Antibody Fv variants against a DUF47 domain-containing protein

The antibody covered a mostly helical surface of a DUF47 domain-containing protein, where glutamates, arginines and lysines lay among a few nonpolar side chains and a loop added two more arginines. All structures and binding effects described here were computed, and none was measured.

Target sequence: MKLSLVPRERRFYDLFKQQGQLVSETLTELSKSLLEGRSRHPRLRDLEHRCDDVTHEIYELVNRTFVAPMESEDILLLASTVDDVVDLAEEVGDKMELYRVTEVTEPAKAFGECLAEAGIELARALEDLESFNELEARRLEIHRLENEGDRISREALGAMFEGNGLSAAHLIKWKDLYDLLEETMDTCEHVANVLETISIKNA

Starting Fv: VH: QVQLVQSGAEVKKPGASVKVSCKAFGYTFTFHDIHWVRQAPGQGLEWVGWIYPEYGNTNYAQKFQGRVTMTRDTSISTAYMELSRLRSDDTAVYYCARFSEFPVFPGGFDYWGQGTMVTVSS VL: DIQMTQSPSSVSASVGDRVTIACRASQSNIYYFNWYQQRPGKAPQLLIYAGSSLHSGVPSRFSGSGSGTDFTLTINSLQPEDFATYYCQQTYRLIATFGGGTKLEIK

Backbone model:
């Protein structure tokens, strides 16, 4: 039996577990914000800052590590892609505050619920990064949630453009918010695809 | 260490009001919803509602609409529940609980106060 | 409003037994489905969250599972400290709902 450099392997896995926890917490907070019709932006910003700190610690560990548990390129891509999910969710909260959103559409609420579920799947996938436990099932569920989110936003936007009498400001506001929600979900799926690539390389 | 500490037992007459406090320790008070849950003697748990301390917005169970008011004072990290027009069937232990976020997955109550007995009798 | 039907309302068992408690919800949402343990005279304590995840410090003899609207709590090899009341709970659209409880008594 060959001994590995256990502290360094555990450290990368611990940091990715922390990123996953922050993703799920952030997307859950965003879903609550949408359900309430109120931006929870101060907390979303705090979570974004905390996730940024963890991400930078991963970057520093890569720079200090001669032999990493997986390719450095894959570590950096995974870390930056996970961080992007949190950044985008914080931006939704920022835009809700900026646009003074007081009434959230039912499709946006449903989209937010899909995002929170995707965040939980990502957190579990990142917690199990060392073993890739049930990764394929989690990736398929995240893909299903991405398809559901895409369907929700496309139907909502289509209905808004077919509706008469909506102000240009209303259309611009909600198109911008739906596009950002879609980008957030697409980034969740991208994390899942990066995880799949890593699992294949390390099988 | 996260802790929720509630005010002491209350004895009230029908028609009165009661106000129970819940002081939070060991976390950022404004980041987590505080829920109120009651339990009549020998009975199960019944959800009363929640408050989000950052903004003070609330959501009440329909049974309690018009009789319950939840407030907070962020300067002392304390949440309050006031129940008015008390009836004998409001006799219960009233708990405050923190709505969990990571590191515990969302949707659960990870920390509970010790409970406040409210007795309504003539 | 979500309805939560918990069964049985009570069960008698011996130390070392395996016990299964069921909960049926009117809405399926395993991500926000939880189990609590309440010892006499104490506040409830979170036991299982998101259907199957053990809260910190909960022994591995406890397990949770769910499919659709049907959820179960299983306790393997009961210990003396496990004699308590167990509640399922779900949050949906910011509204929390508890099951009626299951009292686990020593035989």
């Amino acid at each position: 039996m060959k001994l590995s450099l256990v502290p360094r392997e555990r450290r990368f896995y611990d940091l990715f577990k922390q990123q996953g926890q922050l993703v799920s917490e952030t997307l859950t907070e965003l879903s609550k914000s949408l359900l309430e019709g109120r931006s929870r932006h101060p907390r979303l910003r705090d979570l974004e800052h905390r996730c940024d700190d963890v991400t930078h610690e991963i970057y520093e560990l890569v720079n200090r590590t001669f032999v990493a548990p997986m390719e450095s390129e894959d570590i950096l891509l995974l870390a930056s892609t996970v961080d992007d999910v949190v950044d985008l969710a914080e931006e939704v909260g920022d835009k809700m505050e900026l646009y003074r959103v007081t009434e959230v559409t039912e499709p946006a609420k449903a989209f937010g619920e899909c995002l929170a579920e995707a965040g939980i799947e990502l957190a579990r996938a990142l917690e199990d990064l060392e073993s890739f436990n049930e990764l394929e099932a989690r990736r398929l569920e995240i893909h299903r949630l991405e398809n559901e989110g895409d369907r929700i936003s496309r139907e909502a936007l289509g209905a808004m453009f077919e509706g008469n009498g909506l102000s240009a400001a209303h259309l611009i506001k909600w198109k911008d918010l739906y596009d950002l929600l879609e980008e957030t979900m697409d980034t969740c799926e991208h994390v899942a695809n990066v995880l799949e690539t890593i699992s294949i390389k390390n099988a | 260490q996260v802790q929720l500490v509630q005010s002491g037992a209350e004895v009230k007459k029908p028609g009165a009001s009661v106000k129970v406090s819940c002081k939070a320790f060991g976390y950022t008070f404004t980041f987590h919803d505080i829920h109120w849950v009651r339990q009549a003697p020998g009975q199960g748990l019944e959800w009363v509602g929640w408050i989000y301390p950052e903004y003070g917005n609330t959501n009440y169970a329909q049974k309690f609409q018009g009789r319950v008011t939840m407030t907070r004072d962020t300067s002392i990290s304390t949440a309050y529940m006031e129940l008015s027009r008390l009836r004998s069937d409001d006799t219960a232990v009233y708990y405050c609980a923190r709505f969990s976020e990571f590191p515990v997955f969302p949707g659960g109550f990870d920390y509970w106060g010790q409970g406040t007995m409210v007795t309504v009798s003539s | 409003d979500i309805q939560m039907t918990q069964s049985p309302s009570s069960v008698s068992a011996s130390v070392g037994d395996r016990v299964t408690i069921a909960c049926r919800a009117s809405q399926s949402n395993i991500y926000y489905f939880n189990w609590y343990q309440q010892r006499p005279g104490k506040a409830p304590q979170l036991l299982i969250y998101a259907g199957s995840s053990l809260h910190s410090g909960v022994p591995s003899r406890f397990s949770g599972s769910g499919s659709g609207t049907d959820f179960t709590l299983t306790i393997n090899s009961l210990q003396p400290e496990d004699f308590a009341t167990y509640y399922c709970q779900q949050t949906y659209r910011l509204i929390a709902t508890f099951g009626g409880g299951t009292k686990l008594e020593i035989k």

Numbering runs sequentially along each chain. Each mutant was compared with the reference, meaning the best design up to that point.

Heavy-chain Y55D replaced a CDR-H2 tyrosine that lay against target R38 and hydrogen-bonded to the backbone of target S39. Predicted affinity rose sharply, and this mutant became the reference. The aspartate formed a salt bridge with R38, suggesting that this loop arginine was better served by an opposite charge than by a ring. Heavy-chain E54 also gained contact with target P42.

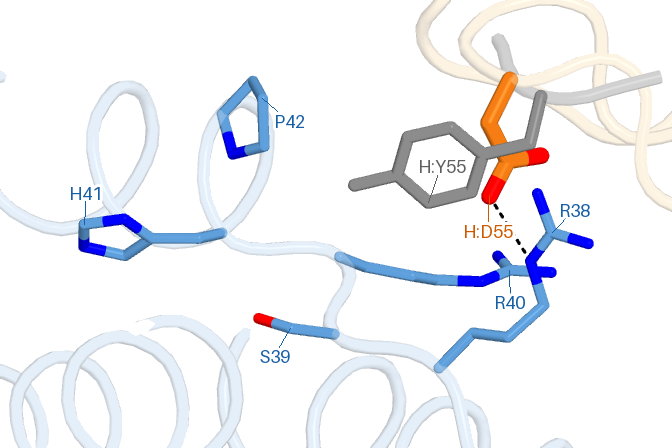
Heavy-chain Y55D, with the old side chain gray, the new one orange and target R38 through P42 blue. Here and below, any dashes link polar atoms that lie close in one sampled model; a bond that most other predictions lack is treated as absent in the text.

Heavy-chain Y52R/E54R changed the residues resting on target R40 and P42, respectively. The mutant scored far below the reference. It could not be placed reliably on the target; repulsion from the arginine-bearing loop was a plausible cause, though neither swap was tested alone.

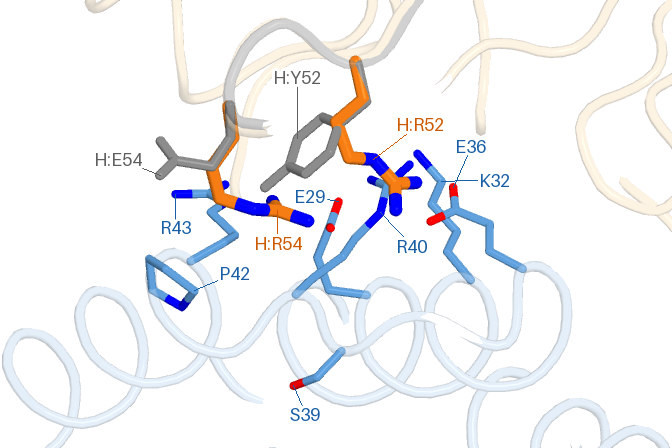
Heavy-chain Y52R/E54R laid onto the reference pose, near target R40, P42 and R43.

Heavy-chain E54D/F105A was combined with light-chain T91D. E54 had touched target P42, F105 in CDR-H3 had touched target A123, and T91 had no lasting partner. Predicted binding was greatly reduced. The shorter D54 only grazed P42, while A105 and D91 made no stable contact. Lost packing may have mattered, but the swaps' effects could not be separated.

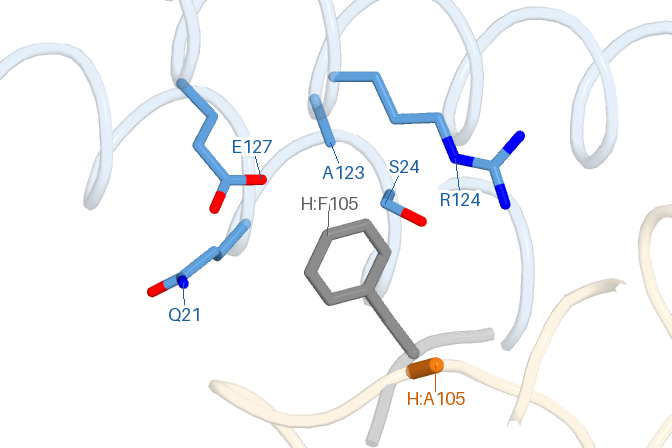
Heavy-chain F105A with target Q21, S24, A123, R124 and E127.

Heavy-chain F105A alone removed the ring that met target A123. It was predicted to destabilize the complex severely. The alanine found no partner and the antibody shifted, with heavy-chain E54 and F99 losing target P42 and K32. In this background, the ring apparently helped hold the pose.

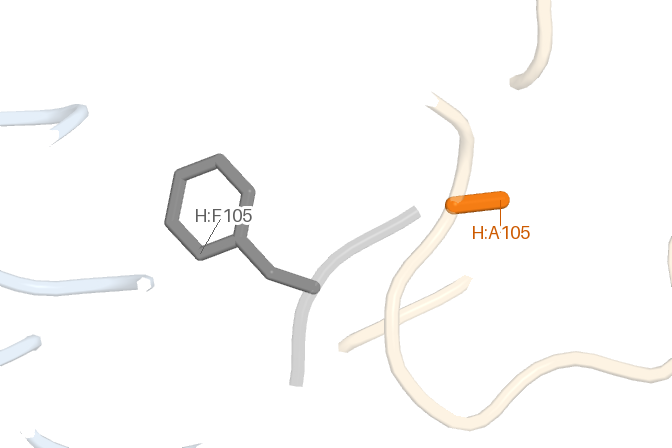
Heavy-chain F105A, with the old binder laid onto the new pose and no target residue near enough to draw.

Heavy-chain W50G removed a CDR-H2 tryptophan that lay against target E36. Predicted affinity fell steeply, and no dependable pose emerged. Glycine probably left a gap where the broad ring had been, and may have loosened the antibody's own structure.

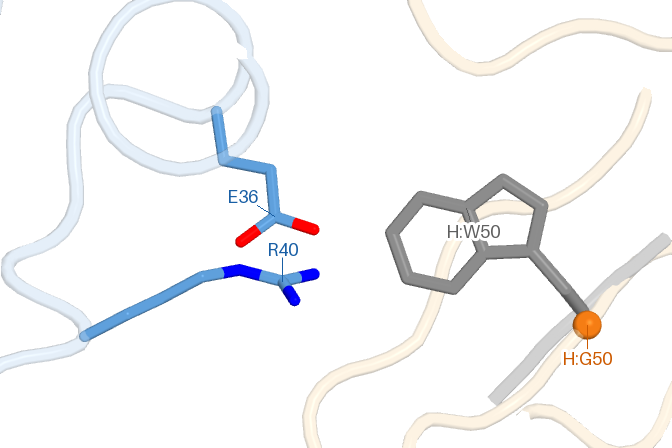
Heavy-chain W50G beside target E36 and R40.

Heavy-chain P106E put an acid in place of the CDR-H3 proline touching target I120. By the score, it was far inferior. The glutamate held no contact, and heavy-chain E54 and E101 lost target P42 and E29. A charge likely suited the isoleucine poorly, and proline's rigidity may have shaped the loop.

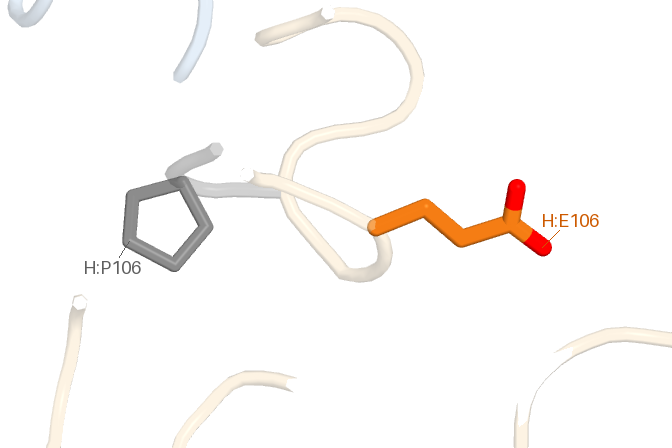
Heavy-chain P106E, with the old binder laid onto the new pose and no target residue within drawing range.

Heavy-chain H32Y/N57Y came with light-chain N29R. H32 had brushed target R43, N57 had lain against and hydrogen-bonded to target R38, and N29 had no regular contact. This combination scored well below the reference. Its binding geometry was uncertain, so disruption of the R38 hydrogen bond was only one possible cause of the large drop.

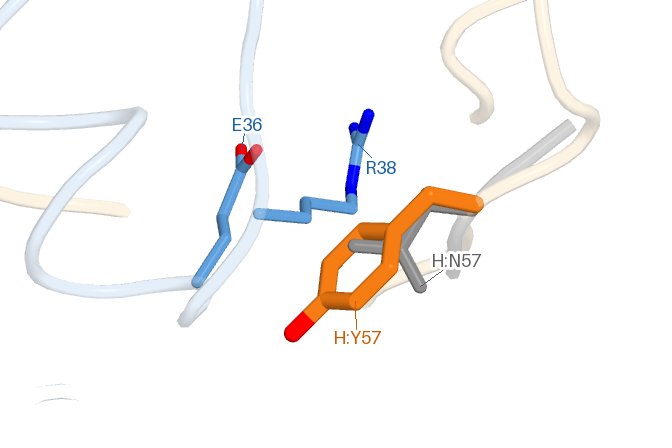
Heavy-chain N57Y with target E36 and R38.

Heavy-chain F105I exchanged the ring on target A123 for a branched aliphatic side chain. Predicted binding was much reduced, with no trustworthy pose. Nonpolar character alone seemed insufficient to replace phenylalanine in this reference.

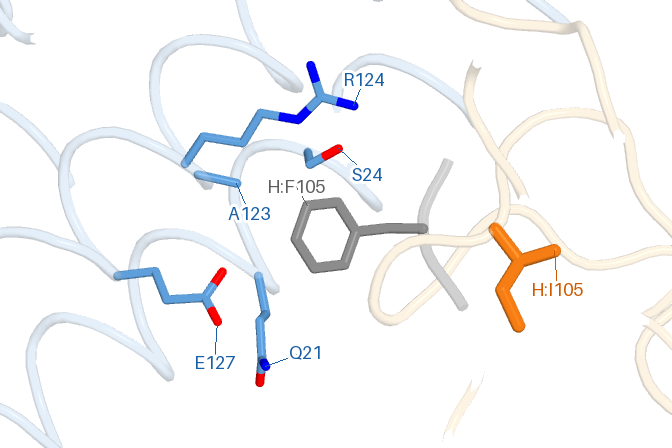
Heavy-chain F105I among target Q21, S24, A123, R124 and E127.

Heavy-chain T30I/F105A was paired with light-chain T91D. Of the old residues, only F105 had a consistent partner, target A123. Predicted affinity rose, and all three swaps entered the reference. A105 now sat against target T28, while I30 and D91 made no lasting contact. Heavy-chain F31 gained target P42, and light-chain Y31 and the light-chain A50 backbone hydrogen-bonded to target E141 and R124, respectively. Alanine's effect thus appeared to depend on its background. The earlier mutant with F105A and T91D differed only in having E54D and lacking T30I, and the contacts did not explain which difference mattered.

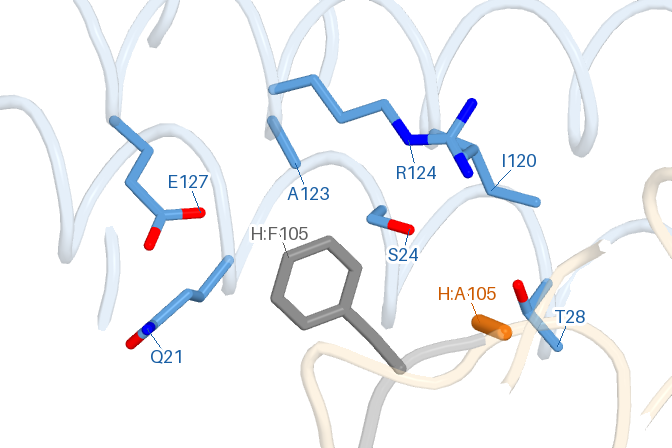
Heavy-chain F105A with target residues including S24, T28, I120 and A123.

Light-chain Y32H/A50D altered a tyrosine that skimmed target E113, A116 and E117, and the alanine whose backbone bonded to target R124. Predicted binding was essentially unchanged, and the reference was kept. H32 had no stable contact and D50 only grazed R124. In a shifted pose, heavy-chain F102 gained target S24, A123 and R124, perhaps offsetting packing lost at target E117 and I120.

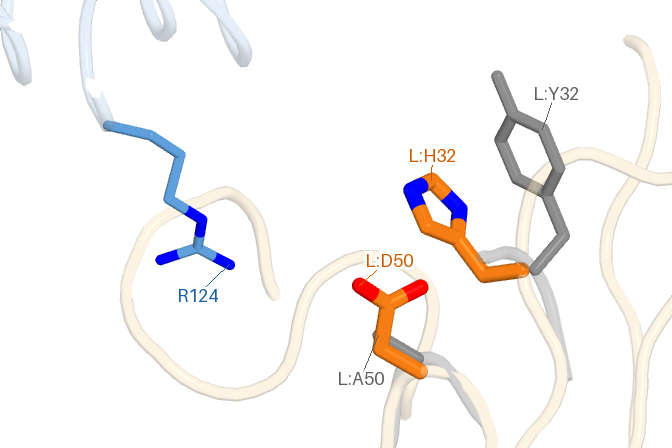
Light-chain Y32H/A50D and target R124, with the old binder laid onto the new pose.

Heavy-chain F31E replaced a CDR-H1 ring that spanned target P42, R43 and D46. The mutant was far inferior by the score and could not be positioned with confidence. Although glutamate might have paired with R43, it probably sacrificed packing and brought a like charge near D46.

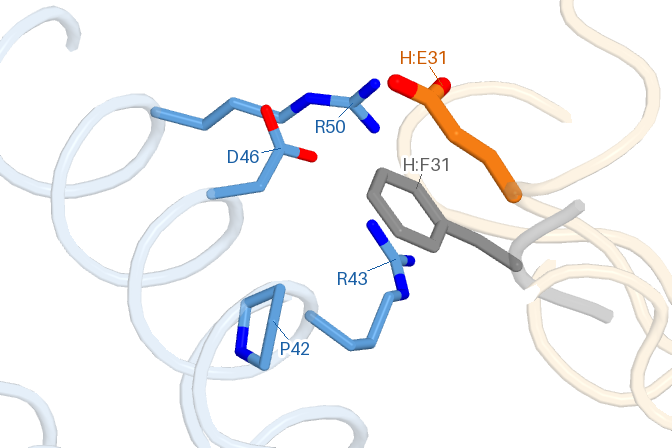
Heavy-chain F31E with target P42, R43, D46 and R50.

Light-chain R93G/L94G removed two CDR-L3 side chains. R93 had touched target L35 and formed salt bridges with target E106 and E113, while L94 had rested on target L35 and E36. Predicted affinity fell sharply, leaving no convincing pose. Lost charge pairing, lost packing and a floppier loop could all have contributed.

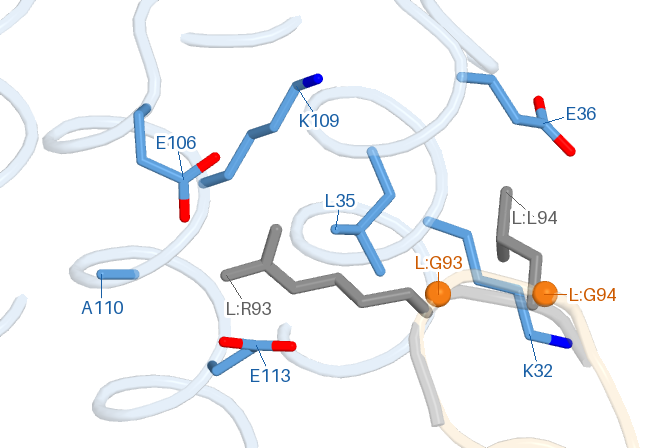
Light-chain R93G/L94G laid onto the reference pose, near target L35, E36, E106 and E113.

Heavy-chain D110A accompanied light-chain S52E. D110 had no persistent target contact, and S52 had only brushed target R124. The pair was predicted to stabilize the complex and was carried forward. Neither new residue held a contact, but hydrogen bonds appeared from heavy-chain H32 and the F31 backbone to target R43, and through a backbone link between heavy-chain E101 and target Q21. The benefit was presumably indirect and could not be assigned to either swap.

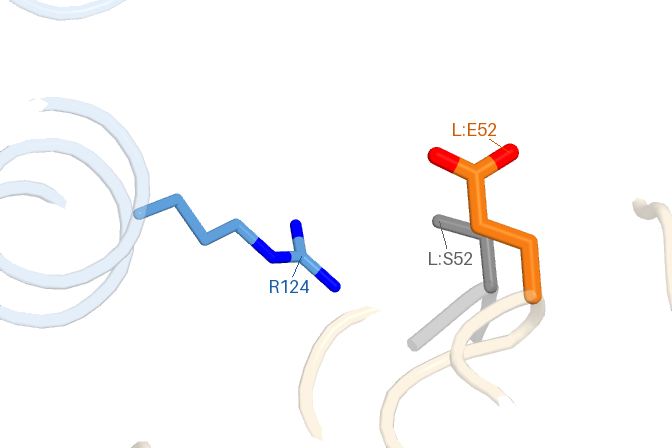
Light-chain S52E with target R124.

Heavy-chain D55N/V104D was joined by light-chain N29V. D55 had formed the salt bridge with target R38, V104 had nestled against target I120 and A123, and N29 had hydrogen-bonded to target E117. The mutant scored far below the reference. N55 still touched R38 without the charge pair, D104 only skimmed target Q21 and E25, and V29 had no regular partner. Each swap removed a chemically matched contact, so any of them could have been costly.

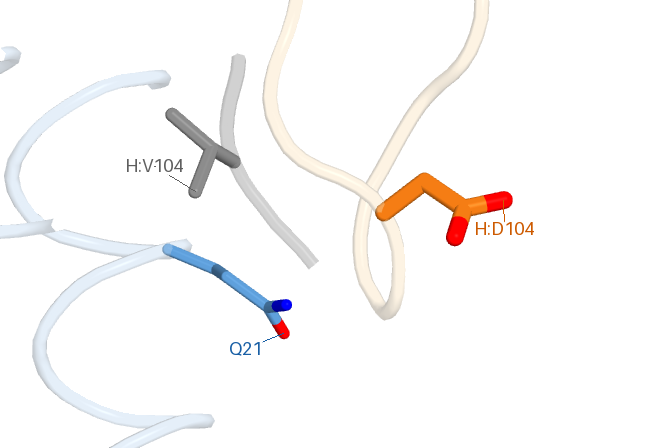
Heavy-chain V104D and target Q21, with the old binder laid onto the new pose.

The best design carried heavy-chain T30I/Y55D/F105A/D110A and light-chain S52E/T91D. It scored far above the start, and its interface was modelled with confidence.

Final Fv: VH: QVQLVQSGAEVKKPGASVKVSCKAFGYTFIFHDIHWVRQAPGQGLEWVGWIYPEDGNTNYAQKFQGRVTMTRDTSISTAYMELSRLRSDDTAVYYCARFSEFPVAPGGFAYWGQGTMVTVSS VL: DIQMTQSPSSVSASVGDRVTIACRASQSNIYYFNWYQQRPGKAPQLLIYAGESLHSGVPSRFSGSGSGTDFTLTINSLQPEDFATYYCQQDYRLIATFGGGTKLEIK

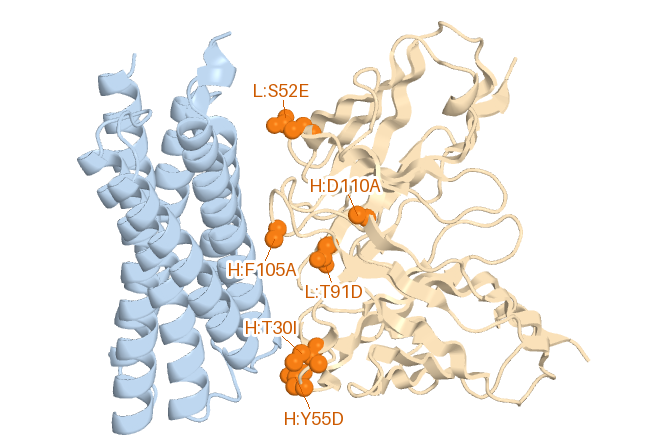
The final complex, with the target pale blue, the binder pale orange and side chains that differ from the start as orange spheres.

The predictions favored acids facing the target's basic residues, most clearly heavy-chain D55 at target R38, with heavy-chain D33 also bridging target K32 and R40. They favored aromatic rings at heavy-chain F31, over target P42, R43 and D46, and at heavy-chain W50, against target E36. On the evidence of combined swaps, they also favored light-chain R93 between target E106 and E113, light-chain L94 on target L35, and nonpolar heavy-chain V104 on target I120 and A123. Proline was preferred to glutamate at heavy-chain 106, while alanine at heavy-chain 105 was favored only with particular accompanying swaps. Changes to avoid, by these predictions, were arginines facing the target's basic loop, acids replacing nonpolar contacts, and glycines replacing large interface side chains.